Nanobody substitutions against a Bacteroidota plasmid stabilization protein

The target is a plasmid stabilization protein from unclassified Bacteroidota, possibly a single domain of it.

Target sequence: MRIILRIKAQKSISDIAEYIENNGFPGTALSFIARIEKFTESLVIFPNKYPICRQQKFTKRSYRCAVFESDYIFVFKAVNNQLIIYNIIHSKRLK

Starting nanobody, numbered sequentially along the chain: QVQLQESGGGLVQPGGSLRLSCAASGTNTDFYNMGWYRQAPGKERELVASIMSKNIEVYAESVEGRFTISRDNVKNTLYLQMNSLKPEDTAMYYCRDERTGSWGQGTQVTVSS

In silico complex, binder last:
Amino acid sequence: MRIILRIKAQKSISDIAEYIENNGFPGTALSFIARIEKFTESLVIFPNKYPICRQQKFTKRSYRCAVFESDYIFVFKAVNNQLIIYNIIHSKRLK
Amino acid sequence: QVQLQESGGGLVQPGGSLRLSCAASGTNTDFYNMGWYRQAPGKERELVASIMSKNIEVYAESVEGRFTISRDNVKNTLYLQMNSLKPEDTAMYYCRDERTGSWGQGTQVTVSS
């Protein structure tokens, strides 16, 4: 199964990593990117175990939500042998 | 440090295909964190596709399903296979190494009947 990030999701990762780089210890941003990659790859194993997102704009499209490290939500869908990640949102910004 | 050379641009009809190549060389070559950007006249340069990691690809919504990014790690070459080309894909296409911020010189893609 191929893993596809939409640009919005990539920008979210880039913005978080930049914040960590500017405010954290050396190497902390690289560690975050590595953990994101590992978690993203884990979604391929059993994507349907994750619930459909409850937010109306995501529910209409049957997007699923997976929580990463308590703080981030991956908004994704598995279709046509592809795992497509549409966004990564901080959990406090999700209503 | 890293040097990038794009090739494969040209003139193609709508619905046609092109394959862009970006050869990477230098003392700091890496098979991750590379991408393709494009810039049409009068517009800002935008990300088209990138390889974030070994198994994770990034695409703009406008090109998803039509373009495929890939990398030959032995040759340190990044590819962009562009299928079902449209006039709005007309732009100068640039290869970028995201870790160093290095750019290639660009290759022109023109989609016109």

All structures and effects here are computed, from comparisons of predicted interfaces, and none is measured.

The Y59I substitution in CDR2 has a favorable predicted effect on binding. Tyr59 hydrogen-bonds to target Arg2, packs against Ile4 and makes backbone hydrogen bonds with Leu5 and Ile7. Ile59 keeps only the Ile4 packing and the Leu5 bond, so the contacts alone do not explain the gain. A beta-branched residue may better suit pairing with the target's strand. This mutant becomes the current lead.

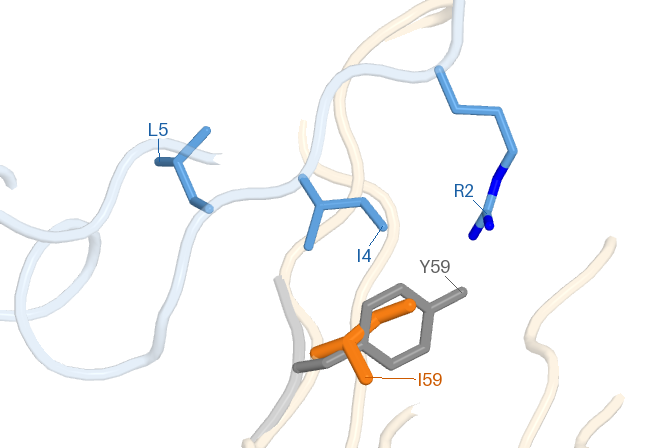
Y59I beside target Arg2, Ile4 and Leu5, with the old side chain gray, the new one orange and the target blue. Throughout, dashed lines are the polar contacts of just the one model drawn; the text goes by what most predictions agree on, which may be fewer bonds.

The mutant carrying F31I and S53T roughly matches the current lead in predicted binding. Neither Phe31 nor Ile31, in CDR1, holds a steady contact. In CDR2, Ser53 only grazes target Glu37 and Glu41, whereas Thr53 rests against Glu37, and binder Asn55 picks up packing on Glu41. These additions seem to count for little, and neither substitution is kept.

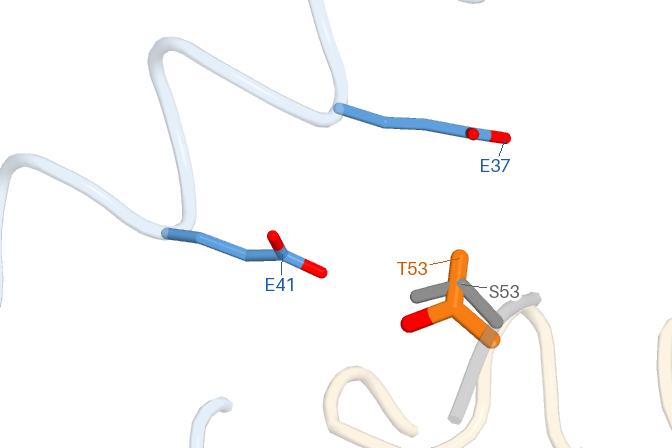
S53T with target Glu37 and Glu41.

In the M52Q, S53L, E57D, V58W mutant, the modelled hold on the target is far weaker. No reliable pose emerges. In the current lead, Met52 packs against target Ile13 and Glu37, Glu57 pairs with the strand and forms a salt bridge to Arg2, and Val58 sits against Leu5, Ile7 and Gln10. Polar glutamine may suit Ile13 poorly and tryptophan may be too bulky, but the four substitutions cannot be separated. All are dropped.

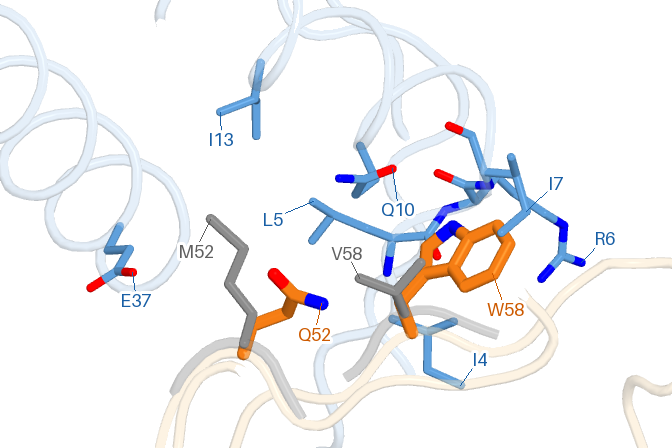
V58W and M52Q laid onto the earlier design's pose, near target Leu5, Ile7, Gln10, Ile13 and Glu37.

Following N33I, S53T, E57P and V58A, the binder is predicted to bind more tightly. The pose shifts. Binder Ile33 packs against the target's own Ile33, a hydrophobic contact that Asn33 lacks. Thr53 hydrogen-bonds to target Glu37, as does the Lys54 backbone, and binder Ser50 gains a hydrogen bond to Gln10. Pro57 gives up the Arg2 salt bridge and the Ile3 backbone bond but keeps the one to Leu5, while the smaller Ala58 retains Leu5 and Gln10. The binder appears to trade strand contacts for helix contacts. The credit belongs to the set, which becomes the current lead.

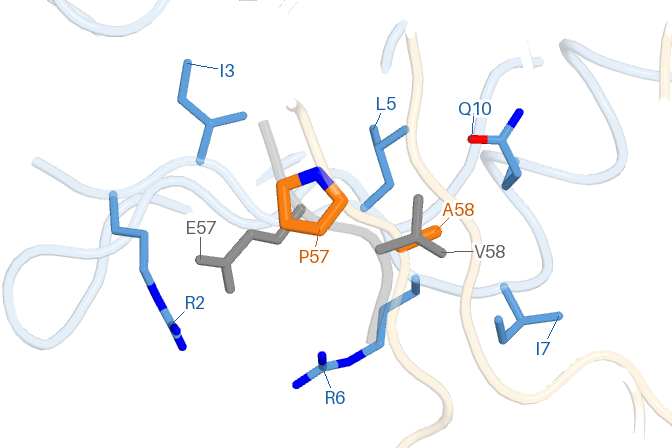
V58A and E57P with target Arg2, Ile3, Leu5, Ile7 and Gln10.

Consider P57L with I59Y, which tends to worsen predicted binding. Leu57 keeps proline's backbone bond to target Leu5, but Tyr59 loses the one Ile59 makes and only brushes the strand. Some packing appears elsewhere, yet binder Thr53 and Lys54 lose their backbone bonds to Glu37. This fits the earlier preference for isoleucine at 59, though Leu57 may contribute. The current lead stays.

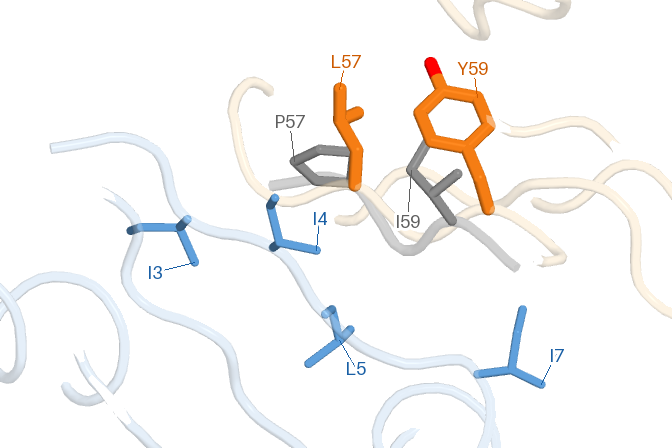
P57L and I59Y along target Ile3, Ile4, Leu5 and Ile7.

The combination of I33H and S50R seems to hurt binding badly in the prediction. The mutant has no dependable pose. It removes both the packing between the two Ile33 residues and the small serine that hydrogen-bonds to target Gln10. Histidine is more polar than isoleucine and arginine needs much more room than serine, so either could be responsible. Neither is kept.

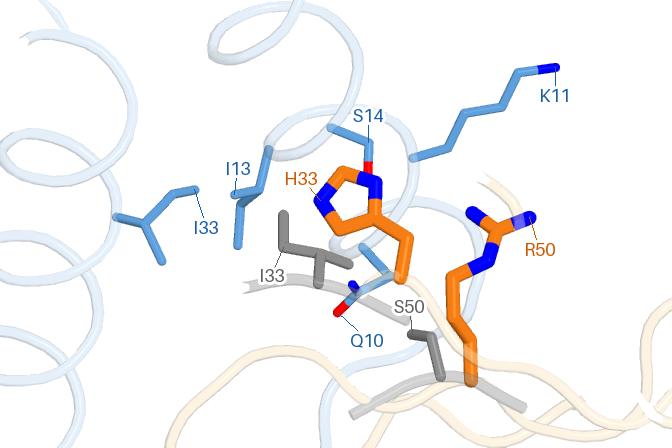
I33H and S50R near target Gln10, Ile13, Ser14 and Ile33.

For F31I with P57G, the computed effect on binding is favorable. Where Phe31 has no steady partner, Ile31 packs against target Leu30 and Ile33, and binder Thr29 joins it on Leu30. Gly57 preserves the backbone bond to Leu5. Binder Lys54 gains packing on Glu41, while a Thr53 hydrogen bond to Glu37 and the framework salt bridge from Glu61 to target Arg6 disappear. F31I makes no contact in its earlier setting, so the shifted pose or glycine's flexibility may be what lets it reach the helix. This mutant becomes the current lead.

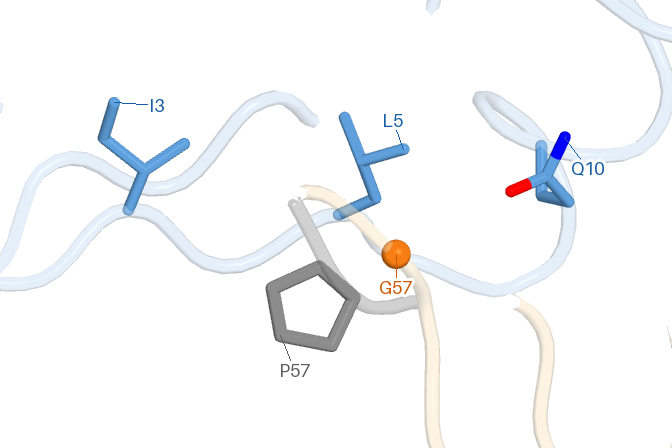
P57G with target Ile3, Leu5 and Gln10.

The R99H mutant is predicted to underperform the current lead by a wide margin. Arg99, in CDR3, lies against target Glu21, Ala29, Leu30 and Ile33 and forms a salt bridge with Glu21. The shorter, mostly uncharged His99 touches only Ala17 and Glu21, and binder Thr29 and Ile31 come off Leu30. Arginine probably fits because it offers both a long stem for packing and a positive tip. It stays.

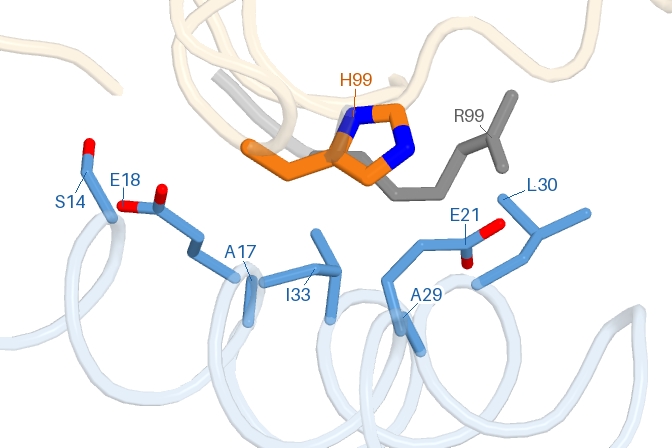
R99H among target Ala17, Glu21, Ala29, Leu30 and Ile33.

With S50P and G101T, the binder's computed grip is much weaker. Pro50 packs against target Ile7 and Gln10 but has no hydroxyl to replace the Ser50 hydrogen bond. Gly101, in CDR3, just grazes target Glu18, and Thr101 holds no steady contact. Binder Thr29 and Ile31 also lose their packing. The missing hydrogen bond or altered backbone geometry could be the cause, and the pair is discarded.

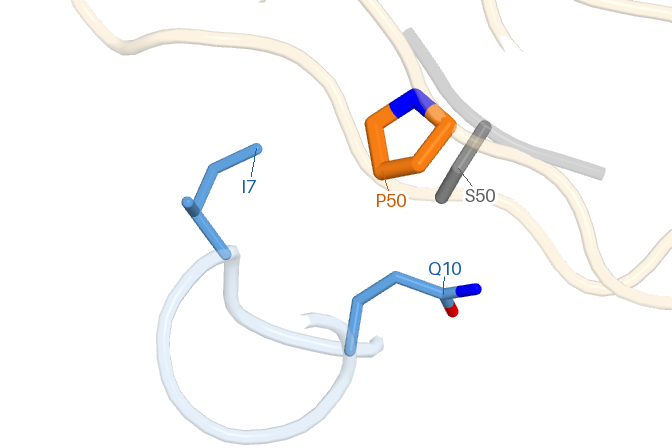
S50P with target Ile7 and Gln10.

After A58V and I59Y, the binder is expected to bind far less tightly. It has no credible pose. Ala58 nestles against target Leu5, Ile7 and Gln10, while Ile59 by now only skims the strand. Both substitutions restore starting residues, which suggests that the shifted interface no longer accommodates one or both of these larger side chains. The current lead is unchanged.

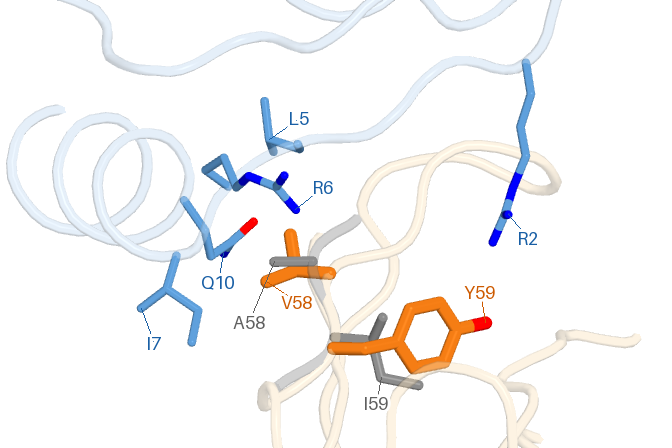
A58V and I59Y with target Arg2, Leu5, Arg6, Ile7 and Gln10.

Take G57L with R99L, a pair that sharply worsens modelled binding. Leu57 adds packing on target Arg2 and a backbone bond to Ile3. Leu99 keeps Ala29 and Leu30 but loses Ile33 and the Glu21 salt bridge, and binder Thr29 and Ile31 lose their contacts. Extra strand pairing apparently cannot offset these losses, although Leu57 may itself be a cost. Neither is carried forward.

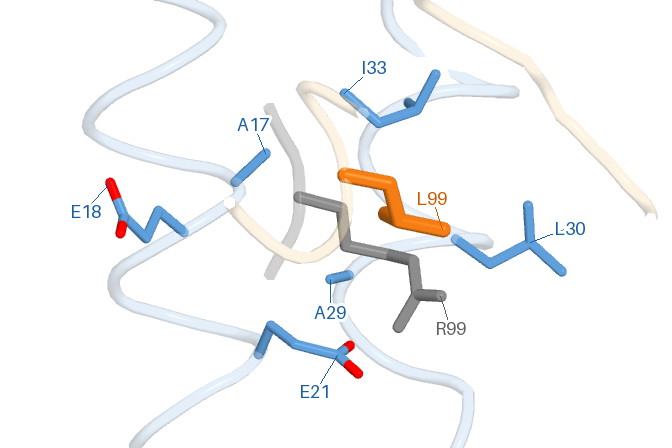
R99L near target Glu21, Ala29, Leu30 and Ile33.

Together, I33R and K54P appear very harmful to predicted binding. The pose moves. Binder Arg33 still touches target Ile33 and gains a salt bridge to Glu21, but gives up Ile13. Pro54 loses both the Lys54 salt bridge to Glu41 and its backbone bond to Glu37, and the packing by binder Thr29 and Ile31 goes too. Proline has neither a charge nor a backbone NH, so it probably suits this acidic patch poorly, though Arg33 may share the blame. Both are dropped.

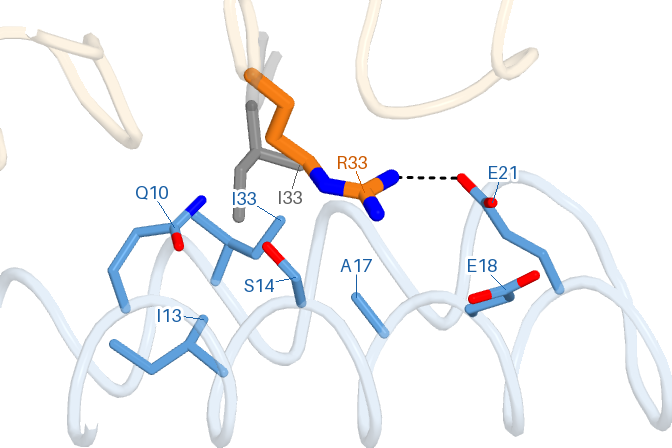
I33R near target Ile13, Glu21 and Ile33.

A58M has a strongly unfavorable predicted effect on binding. Met58 keeps alanine's contacts with target Leu5, Ile7 and Gln10 and adds Arg6. However, binder Thr29 and Ile31 leave the helix, and Tyr32 settles on Leu30 and Ile33 instead. The longer side chain plausibly changes how the whole nanobody sits, in line with the earlier mutants that enlarge this position. Ala58 stays.

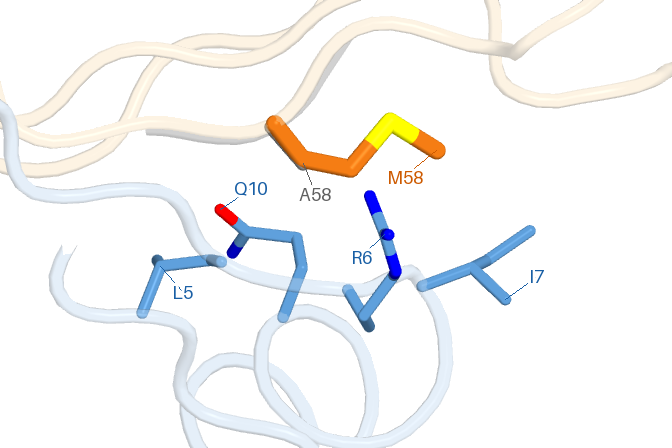
A58M with target Leu5, Arg6, Ile7 and Gln10.

The mutant with I31R and S50I falls far below the current lead in computed binding. No trustworthy pose is found. Arg31 puts a charge where isoleucine packs against hydrophobic target Leu30 and Ile33, and Ile50 adds bulk while removing the hydroxyl that bonds to Gln10. Either could be disruptive, and neither is kept.

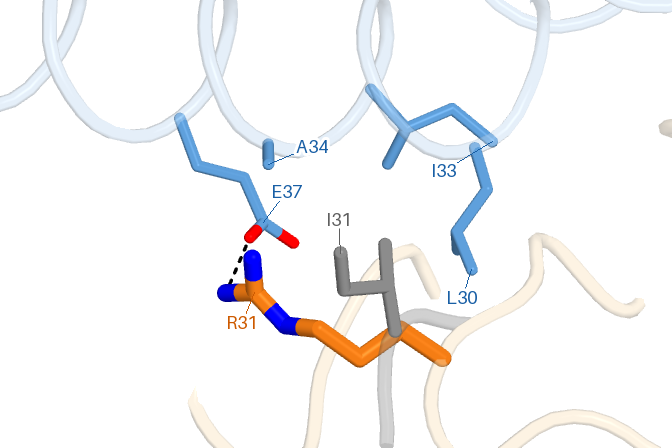
I31R near target Leu30, Ile33, Ala34 and Glu37.

In the T29S mutant, the predicted hold on the target is weaker. Thr29 packs against target Leu30, whereas Ser29, a methyl group smaller, has no steady contact. Binder Ile31 also loses Leu30 and Ile33, and Ile56 loses Leu5, despite some new contacts such as Tyr32 on Leu30. The methyl group seems to help seat CDR1 on the helix, and Thr29 is retained.

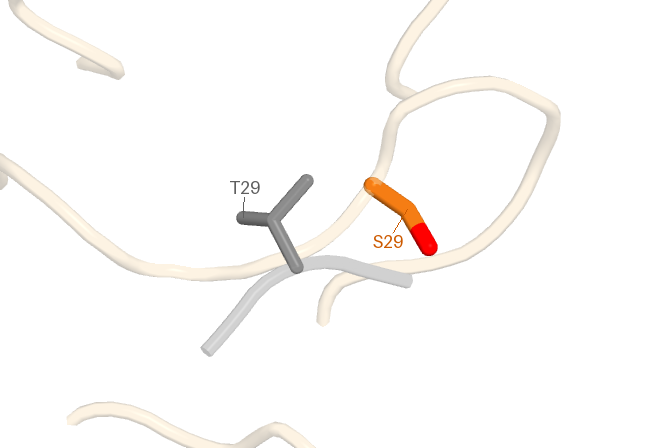
T29S with the old binder laid onto the new pose, where no target residue is close enough to be drawn.

Following Y32L and R99P, the binder is predicted to bind much less tightly. Tyr32 scarcely meets target Ile33, while Leu32 packs against Ala29, Leu30 and Ile33. Pro99 reaches only Ala17 and Glu21 and forms no salt bridge, and binder Thr29 and Ile31 lose their packing. As in the other position 99 mutants, losing arginine is a likely cause, though Leu32 may also displace its neighbors. The pair is not kept.

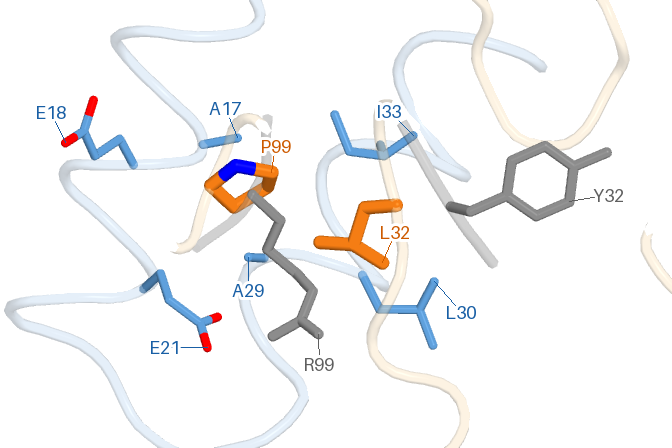
R99P and Y32L near target Ala17, Glu21, Ala29, Leu30 and Ile33.

The best design overall is the mutant that introduces F31I and P57G. It differs from the start by F31I, N33I, S53T, E57G, V58A and Y59I, and has a confidently modelled interface with far better predicted binding.

Final sequence: QVQLQESGGGLVQPGGSLRLSCAASGTNTDIYIMGWYRQAPGKERELVASIMTKNIGAIAESVEGRFTISRDNVKNTLYLQMNSLKPEDTAMYYCRDERTGSWGQGTQVTVSS

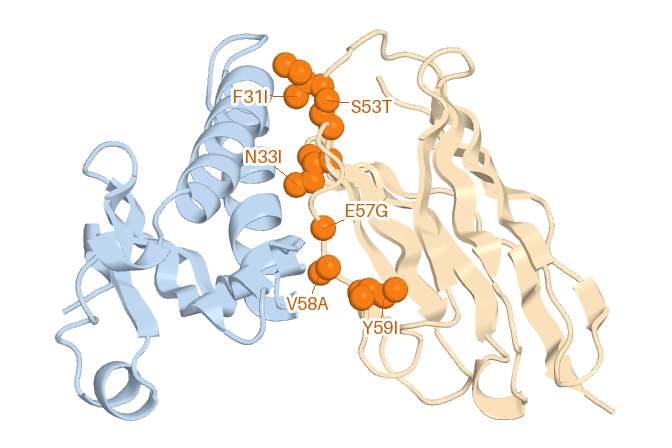
The final complex, with the target pale blue, the binder pale orange and the side chains that differ from the start as orange spheres.

Against this target, the predictions favor compact side chains with nonpolar surface in CDR1: Thr29, Ile31 and Ile33 cover target Leu30, Ile33 and Ile13. They also favor a long, positive Arg99, which packs on the same patch and pairs with Glu21. In CDR2, they favor a small hydroxyl at 50 for target Gln10, Thr53 and Lys54 for the acidic Glu37 and Glu41, and small residues at 57 and 58 along the strand at Leu5, followed by isoleucine rather than tyrosine at 59. Binder Leu47, Met52 and Ile56 supply further packing, and Arg96 and Glu98 meet target Glu18 and Ser14, though none is tested alone.

The clearest changes to avoid are enlarging 58, replacing Arg99 and trimming Thr29. Charged or polar residues at 31 and 33, proline at 50 or 54, and bulk at 50 also look unfavorable, but only on the evidence of combined substitutions. A new local contact is a poor trade in these models whenever Thr29 and Ile31 come away from the helix.